Biochemist: The target is a PaaI family thioesterase from Chloroflexota: MKELKAREKDEPIASFLEMRLVEFSPGYAKVKMPVKKEYLNFNGYIFGGIIMSLVDQAFAYATNSLNFPSVASQINIHFIAAPEVGDDLIGECRVLKNGRRVAVSEMTVSGKGGKLIAKATGTTIPVGNSGGG

The starting nanobody, numbered sequentially along its chain: QVQLVESGGGLVQAGGSLRLSCAASGRTFSRLIMAWFRQAPGKEREFVAAVLRKGDTFYADSVKGRFTISRDNAKNTVFLQMNSLKPEDTAVYYCAAFDVDDDGLVADIETYWGQGTQVTVSS

The predicted pose of the binder on its target:
Amino acid sequence: MKELKAREKDEPIASFLEMRLVEFSPGYAKVKMPVKKEYLNFNGYIFGGIIMSLVDQAFAYATNSLNFPSVASQINIHFIAAPEVGDDLIGECRVLKNGRRVAVSEMTVSGKGGKLIAKATGTTIPVGNSGGG
Amino acid sequence: QVQLVESGGGLVQAGGSLRLSCAASGRTFSRLIMAWFRQAPGKEREFVAAVLRKGDTFYADSVKGRFTISRDNAKNTVFLQMNSLKPEDTAVYYCAAFDVDDDGLVADIETYWGQGTQVTVSS
């Protein structure tokens, strides 16, 4: 009975931004998000927080696939290029080291044609006995 | 060494249901992360669903709400209940197992694949 209970988590920000999980394996996630004109500031540039939200979503999926629950301790992001309205952004996270006390990951955001939009690194801390860690 | 044998595939009309099973042998099943992937002809293999050691589940958006993954550690078996099937669900479905080191490089995760079971959804 409990195993049939779908994990129907309410994720309002991911739903608002139309994020979709398109690839997943232990320690890896790929999340897709469209660039909408509503994400642009007054000067026509996407808010960095929107890019960070996509990074954070891929990061959460990838890290929690190895040690659930895990919480983010640090994210460092570099904003490299601007995406275009109408593009689909691809946020990817790959866990590099899955330690008992800390995990280390790298993340990218890419746009049309594989254009690198952002690069990040992050750390997470497992916060329980879940995930065998 | 982990061996995975899928069963339960077949032909079903759109809107129907199927239940896939994957029996695992060769290692302690409770240590494994179990998953289902699928591959349609001419397409890349894509993620469908995963169940962690402690029972937490993850789903591709395309199947969320229609498919349910579960595991029975006493029977060393993972299941995929597929409801409201659509023609785009037609694929070979693969069971996968991941033996994850508790304190290591993720690039060193041992991954095992079954031979696959065909699911065909007719309109």

Structural biologist: Every structure here, and every gain, loss or tie in binding, is a computational estimate rather than a measurement.

Biochemist: Consider F98L in the nanobody. Does it raise, lower or preserve binding?

Structural biologist: It lowers predicted binding. In CDR3, F98 rests against target S25 and P26, and with leucine no reliable complex emerges. Aromatic rings stack well against proline, which smaller leucine probably cannot match.

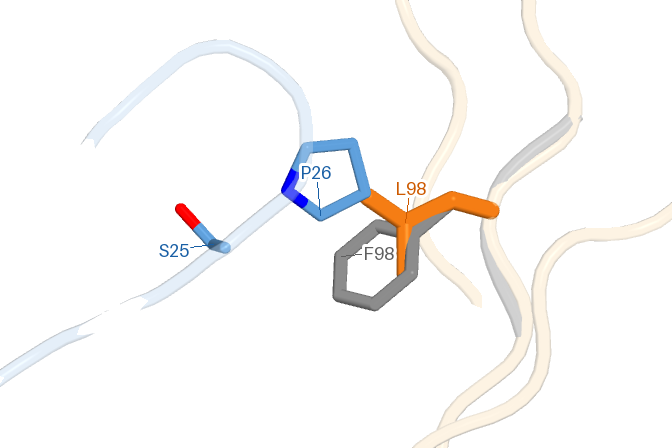
F98L overlaid on the parent's pose near target S25 and P26, with old side chains gray, new ones orange and target residues blue. Dashes in these pictures mark polar contacts in a single prediction; a bond that most other predictions lack is treated as absent in the text.

Biochemist: Explain what D102E+L105W does to binding.

Structural biologist: It leaves predicted binding about unchanged. In CDR3, E102 gains a backbone hydrogen bond to target N98, and W105 lies against target L96 and K97, which leucine only grazes. Binder K54 loses target S130, however, so gains and losses may cancel. The parent stays.

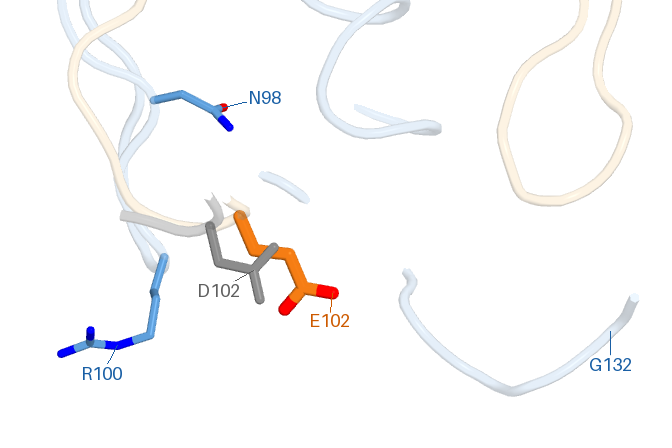
D102E with target N98 and R100.

Biochemist: Is D102V alone bad news?

Structural biologist: Yes, predicted binding suffers, and the pose becomes uncertain. D102 only skims target N98, G99 and R100, so contacts explain little. An acid may suit this exposed, positively charged neighborhood better than a greasy branched residue.

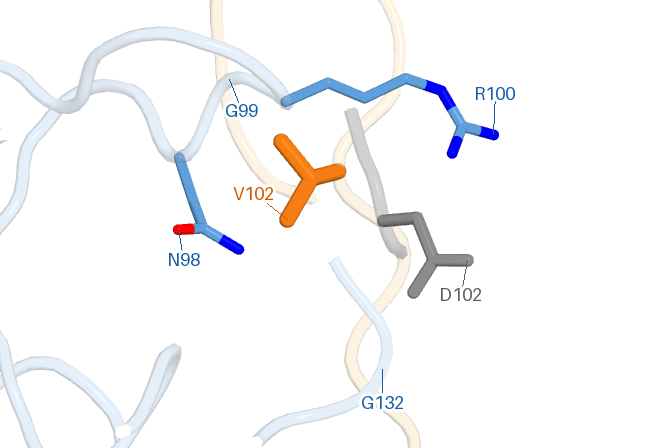
D102V overlaid on the parent's pose near target N98, G99 and R100.

Biochemist: Does F58I+L105W raise, lower or preserve binding?

Structural biologist: It raises predicted binding greatly, and this mutant becomes the parent. In CDR2, I58 keeps target F24 and trades N64 and S65 for Y61, a plausibly better partner for a hydrophobic side chain. W105 again covers target L96 and K97. Binder D61 gains a backbone hydrogen bond with target L21, while binder D56 loses target F68. The earlier tie involving L105W points toward F58I, but neither mutation appears alone.

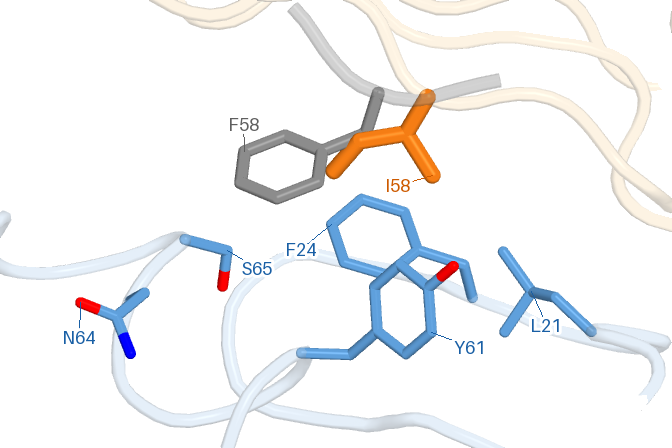
F58I among target F24, Y61, N64 and S65.

Biochemist: What does I58W+I109Y do?

Structural biologist: It severely impairs predicted binding, leaving no dependable pose. Tryptophan may be too large for I58's place against target F24 and Y61. Tyrosine also adds bulk in CDR3, where I109 brushes target P26 and L66, so either could be responsible.

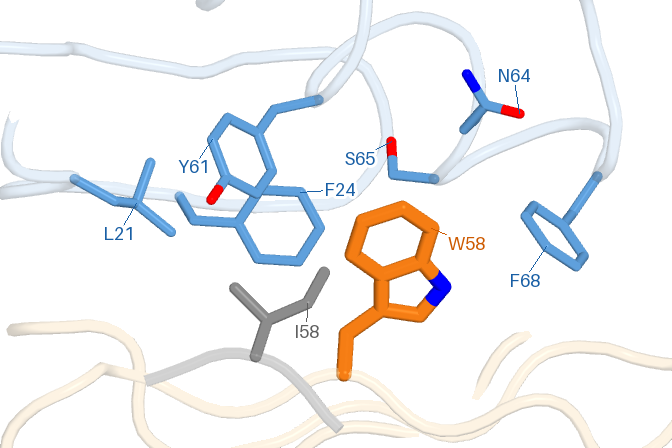
I58W near target F24 and Y61.

Biochemist: Is I33V+F98T bad news?

Structural biologist: Yes, the predicted loss is large, with no convincing complex. I33 in CDR1 and F98 both lean on target P26. Shrinking both probably strips away much of that proline's nonpolar cover.

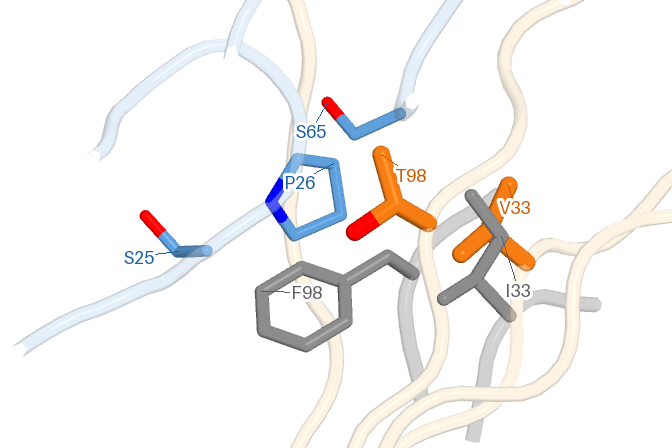
I33V+F98T beside target S25 and P26.

Biochemist: Consider I33Y+G104L. Which way does binding go?

Structural biologist: Sharply down in the prediction, and the model cannot settle on a pose. Tyrosine may crowd target P26, while leucine may disturb the backbone hydrogen bond between CDR3's G104 and target N98. Their effects cannot be separated.

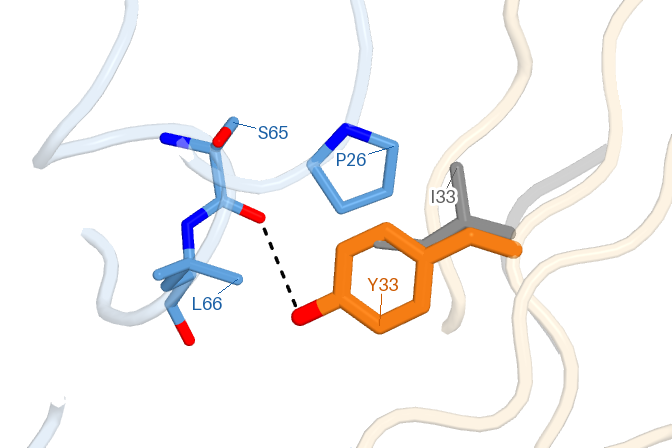
I33Y near target P26, S65 and L66.

Biochemist: Explain the effect of D102Q+D103Y.

Structural biologist: It greatly weakens predicted binding, with no trustworthy placement. D103 forms a salt bridge with target K97 and sits against G99 and R100. Removing two acids beside this basic patch probably costs electrostatic attraction.

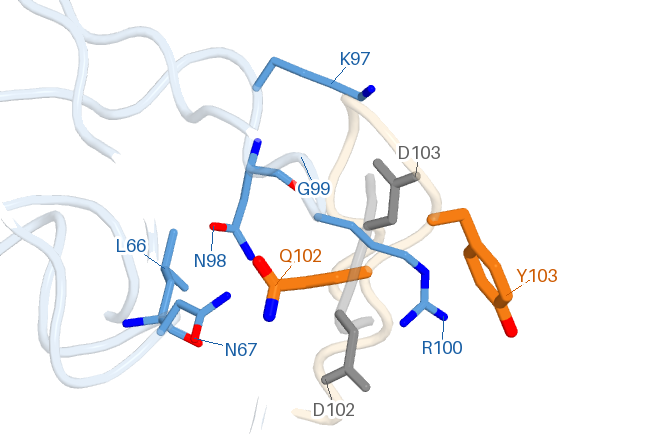
D102Q+D103Y overlaid on the parent's pose near target K97 and R100.

Biochemist: Does G104S+V106I spell trouble?

Structural biologist: Yes, predicted binding falls steeply. S104 keeps the hydrogen bond to target N98. But I106 loses valine's contact and backbone hydrogen bond with target L96, keeping V95 and meeting G27 and R94 instead. The extra bulk may push CDR3 off that strand. New contacts elsewhere, including a salt bridge from binder D61 to target R20, do not compensate.

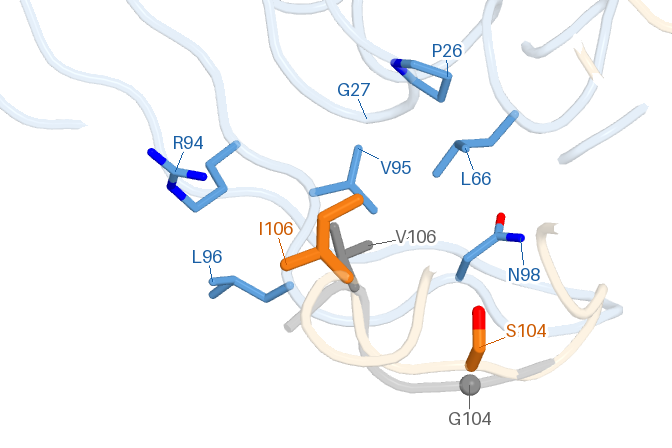
G104S+V106I along target R94, V95, L96 and N98.

Biochemist: Does T57N raise, lower or preserve binding?

Structural biologist: It raises predicted binding and gives the new parent. Neither residue at this CDR2 position holds a steady target contact, so the effect looks indirect, perhaps through loop shape. Binder L52 gains target F24, binder K54 gains target F68, and framework K64 forms a salt bridge with target D10.

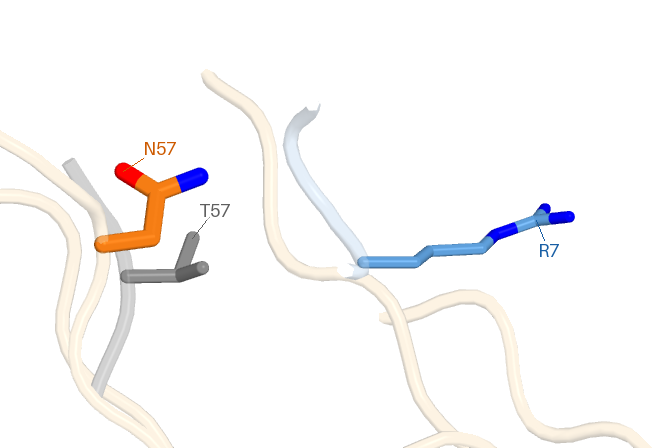
T57N near target R7.

Biochemist: What does G104T do to binding?

Structural biologist: Essentially nothing in the prediction, so glycine stays. Threonine preserves the backbone hydrogen bond with target N98, showing that glycine is not required. That makes V106I the likelier culprit in G104S+V106I.

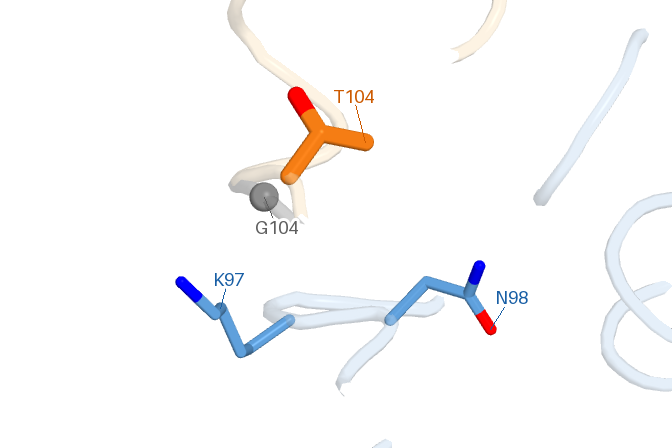
G104T beside target K97 and N98.

Biochemist: Is I58M+V106F bad news?

Structural biologist: Yes, predicted binding collapses, along with confidence in the pose. Phenylalanine may not fit where V106 meets target V95 and L96, and flexible methionine may fill the space by target F24 and Y61 less snugly than isoleucine.

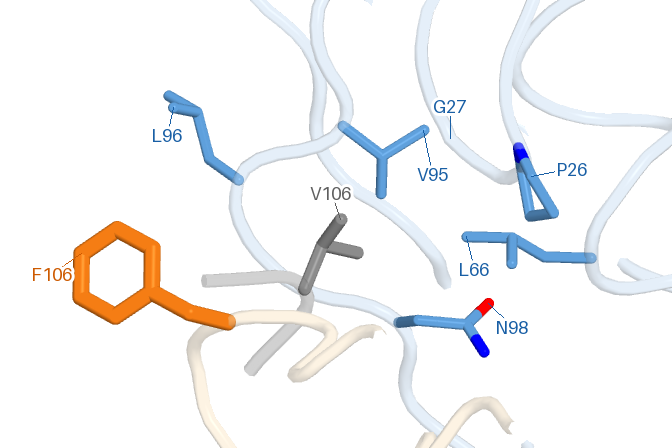
V106F near target V95 and L96.

Biochemist: Consider L52I+F98N. Up, down or level?

Structural biologist: Far down, by the prediction, with no credible pose. Isoleucine moves the branch point of CDR2's L52, which touches target F24 and S65. Asparagine removes the ring against target S25 and P26. That fits the earlier losses at binder position 98, though L52I may contribute.

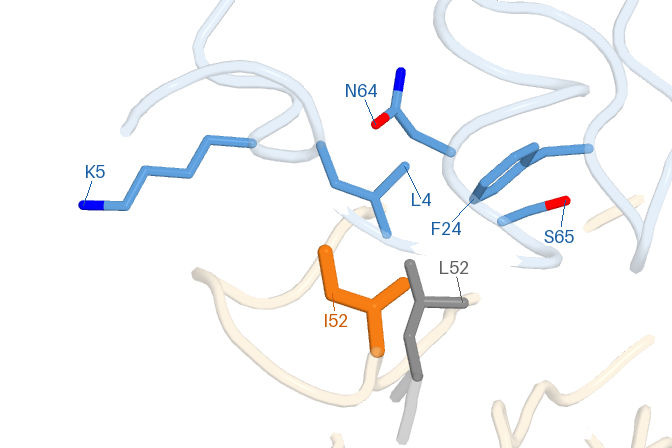
L52I near target F24 and S65.

Biochemist: Explain what Y59L+D101E does.

Structural biologist: It impairs predicted binding. L59 in CDR2 and E101 in CDR3 remain marginal, grazing target L21 and N98 respectively. Elsewhere, binder L52 loses target F24 and binder K54 loses target F68. Perhaps the ring at binder position 59 supports CDR2, but that is only an inference.

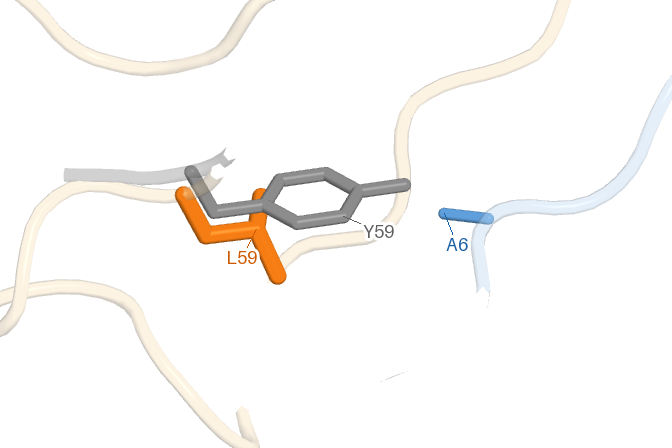
Y59L near target A6.

Biochemist: Does binding suffer with D103P+G104I?

Structural biologist: Yes, heavily in the prediction, and no stable placement is found. Proline removes D103's salt bridge to target K97 and constrains the backbone next to the hydrogen bond with target N98. Bulky isoleucine may add strain.

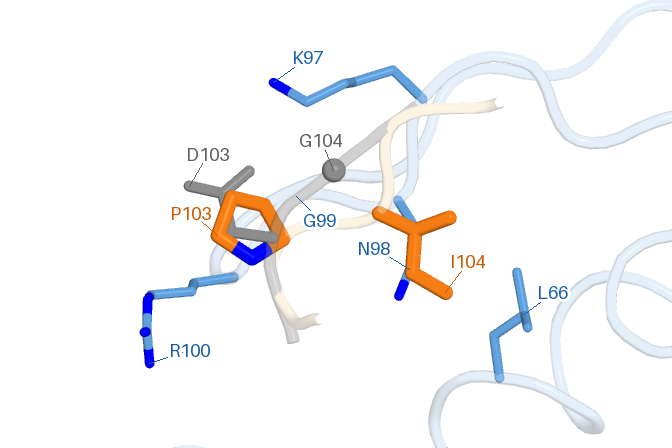
D103P+G104I overlaid on the parent's pose near target K97, N98 and R100.

Biochemist: Does D56P+Y59F raise, lower or preserve binding?

Structural biologist: It raises predicted binding, and both mutations enter the parent. D56 in CDR2 has no lasting contact, whereas P56 nestles against target R7 and F68. Proline offers a nonpolar surface and may stiffen the loop. F59 keeps a ring and still only brushes target L21. The contacts point to proline, without isolating it.

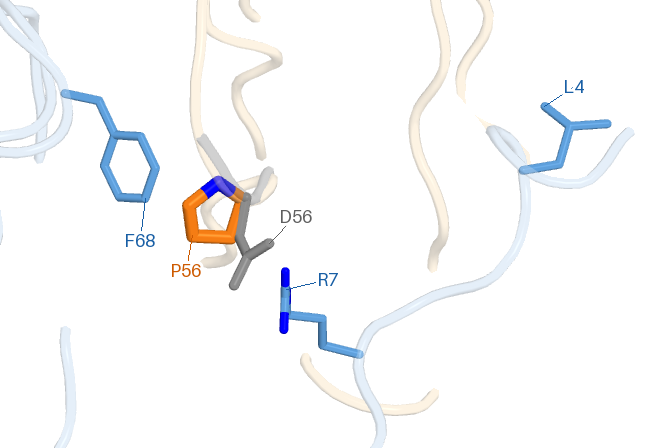
D56P beside target R7 and F68.

Biochemist: What is the effect of A50V+I109D?

Structural biologist: It strongly impairs predicted binding. V50 in CDR2 still touches target F24, but binder L52 loses that contact, binder F47 loses target E23, and binder D61 loses its hydrogen bond to target L21. Valine may wedge the surfaces apart. D109 also gives up light contacts with target P26 and L66, and its charge may be unwelcome there.

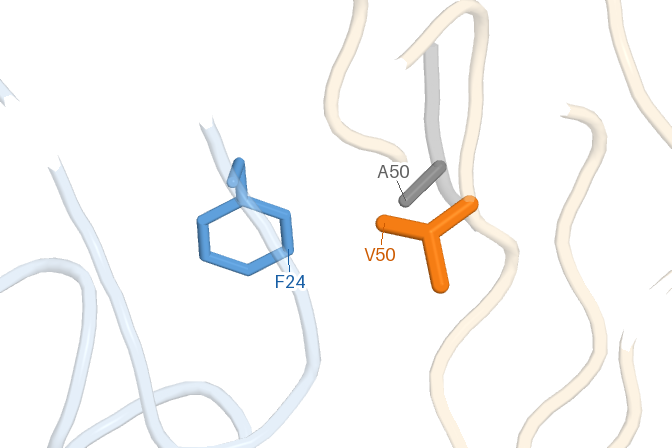
A50V against target F24.

Biochemist: Is G55W+N57K bad news?

Structural biologist: Yes, predicted binding drops a long way. W55 reaches target N64 and F68, where glycine only grazes F68, and K57 loses asparagine's faint contact with target R7. These contacts do not explain so large a loss. CDR2 may need glycine's flexibility, or lysine may be repelled by that arginine.

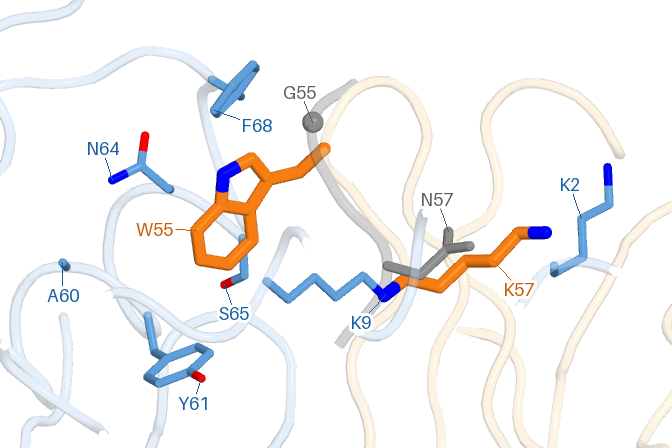
G55W+N57K near target K9, N64 and F68.

Biochemist: Which design comes out best overall?

Structural biologist: The one carrying D56P+T57N+F58I+Y59F+L105W. It has a confidently modelled interface and far better predicted binding than the start: QVQLVESGGGLVQAGGSLRLSCAASGRTFSRLIMAWFRQAPGKEREFVAAVLRKGPNIFADSVKGRFTISRDNAKNTVFLQMNSLKPEDTAVYYCAAFDVDDDGWVADIETYWGQGTQVTVSS

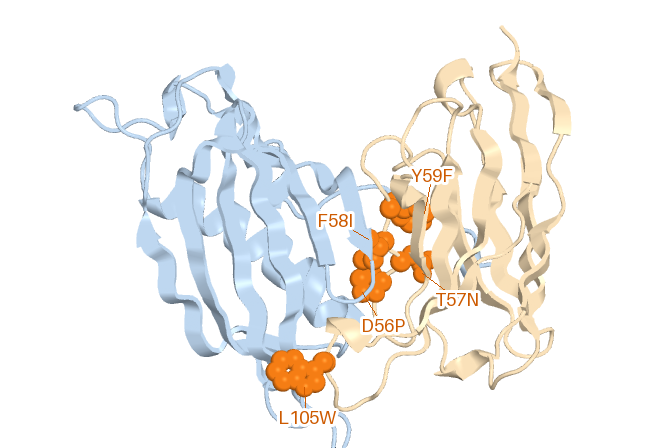
The final complex, with the target pale blue, the binder pale orange and side chains that differ from the start as orange spheres.

Biochemist: So what does this target want from a binder?

Structural biologist: The predictions favor closely fitted nonpolar side chains around target F24: binder F47, small A50, L52 and compact I58, which also reaches target Y61. They favor I33 and aromatic F98 against target P26, and P56 against target R7 and F68, with N57 helping indirectly.

Along target V95 to N98, they favor backbone hydrogen bonds from binder positions 104 and 106, with glycine or threonine at the first, valine at the second and W105 between them. Charges pair at the edges, binder D103 with target K97 and R100, and binder K64 with target D10.

They argue against removing the ring at binder position 98, losing the acids at 102 and 103, or adding bulk at 50, 55, 58 and 106, though most of that evidence comes from paired mutations.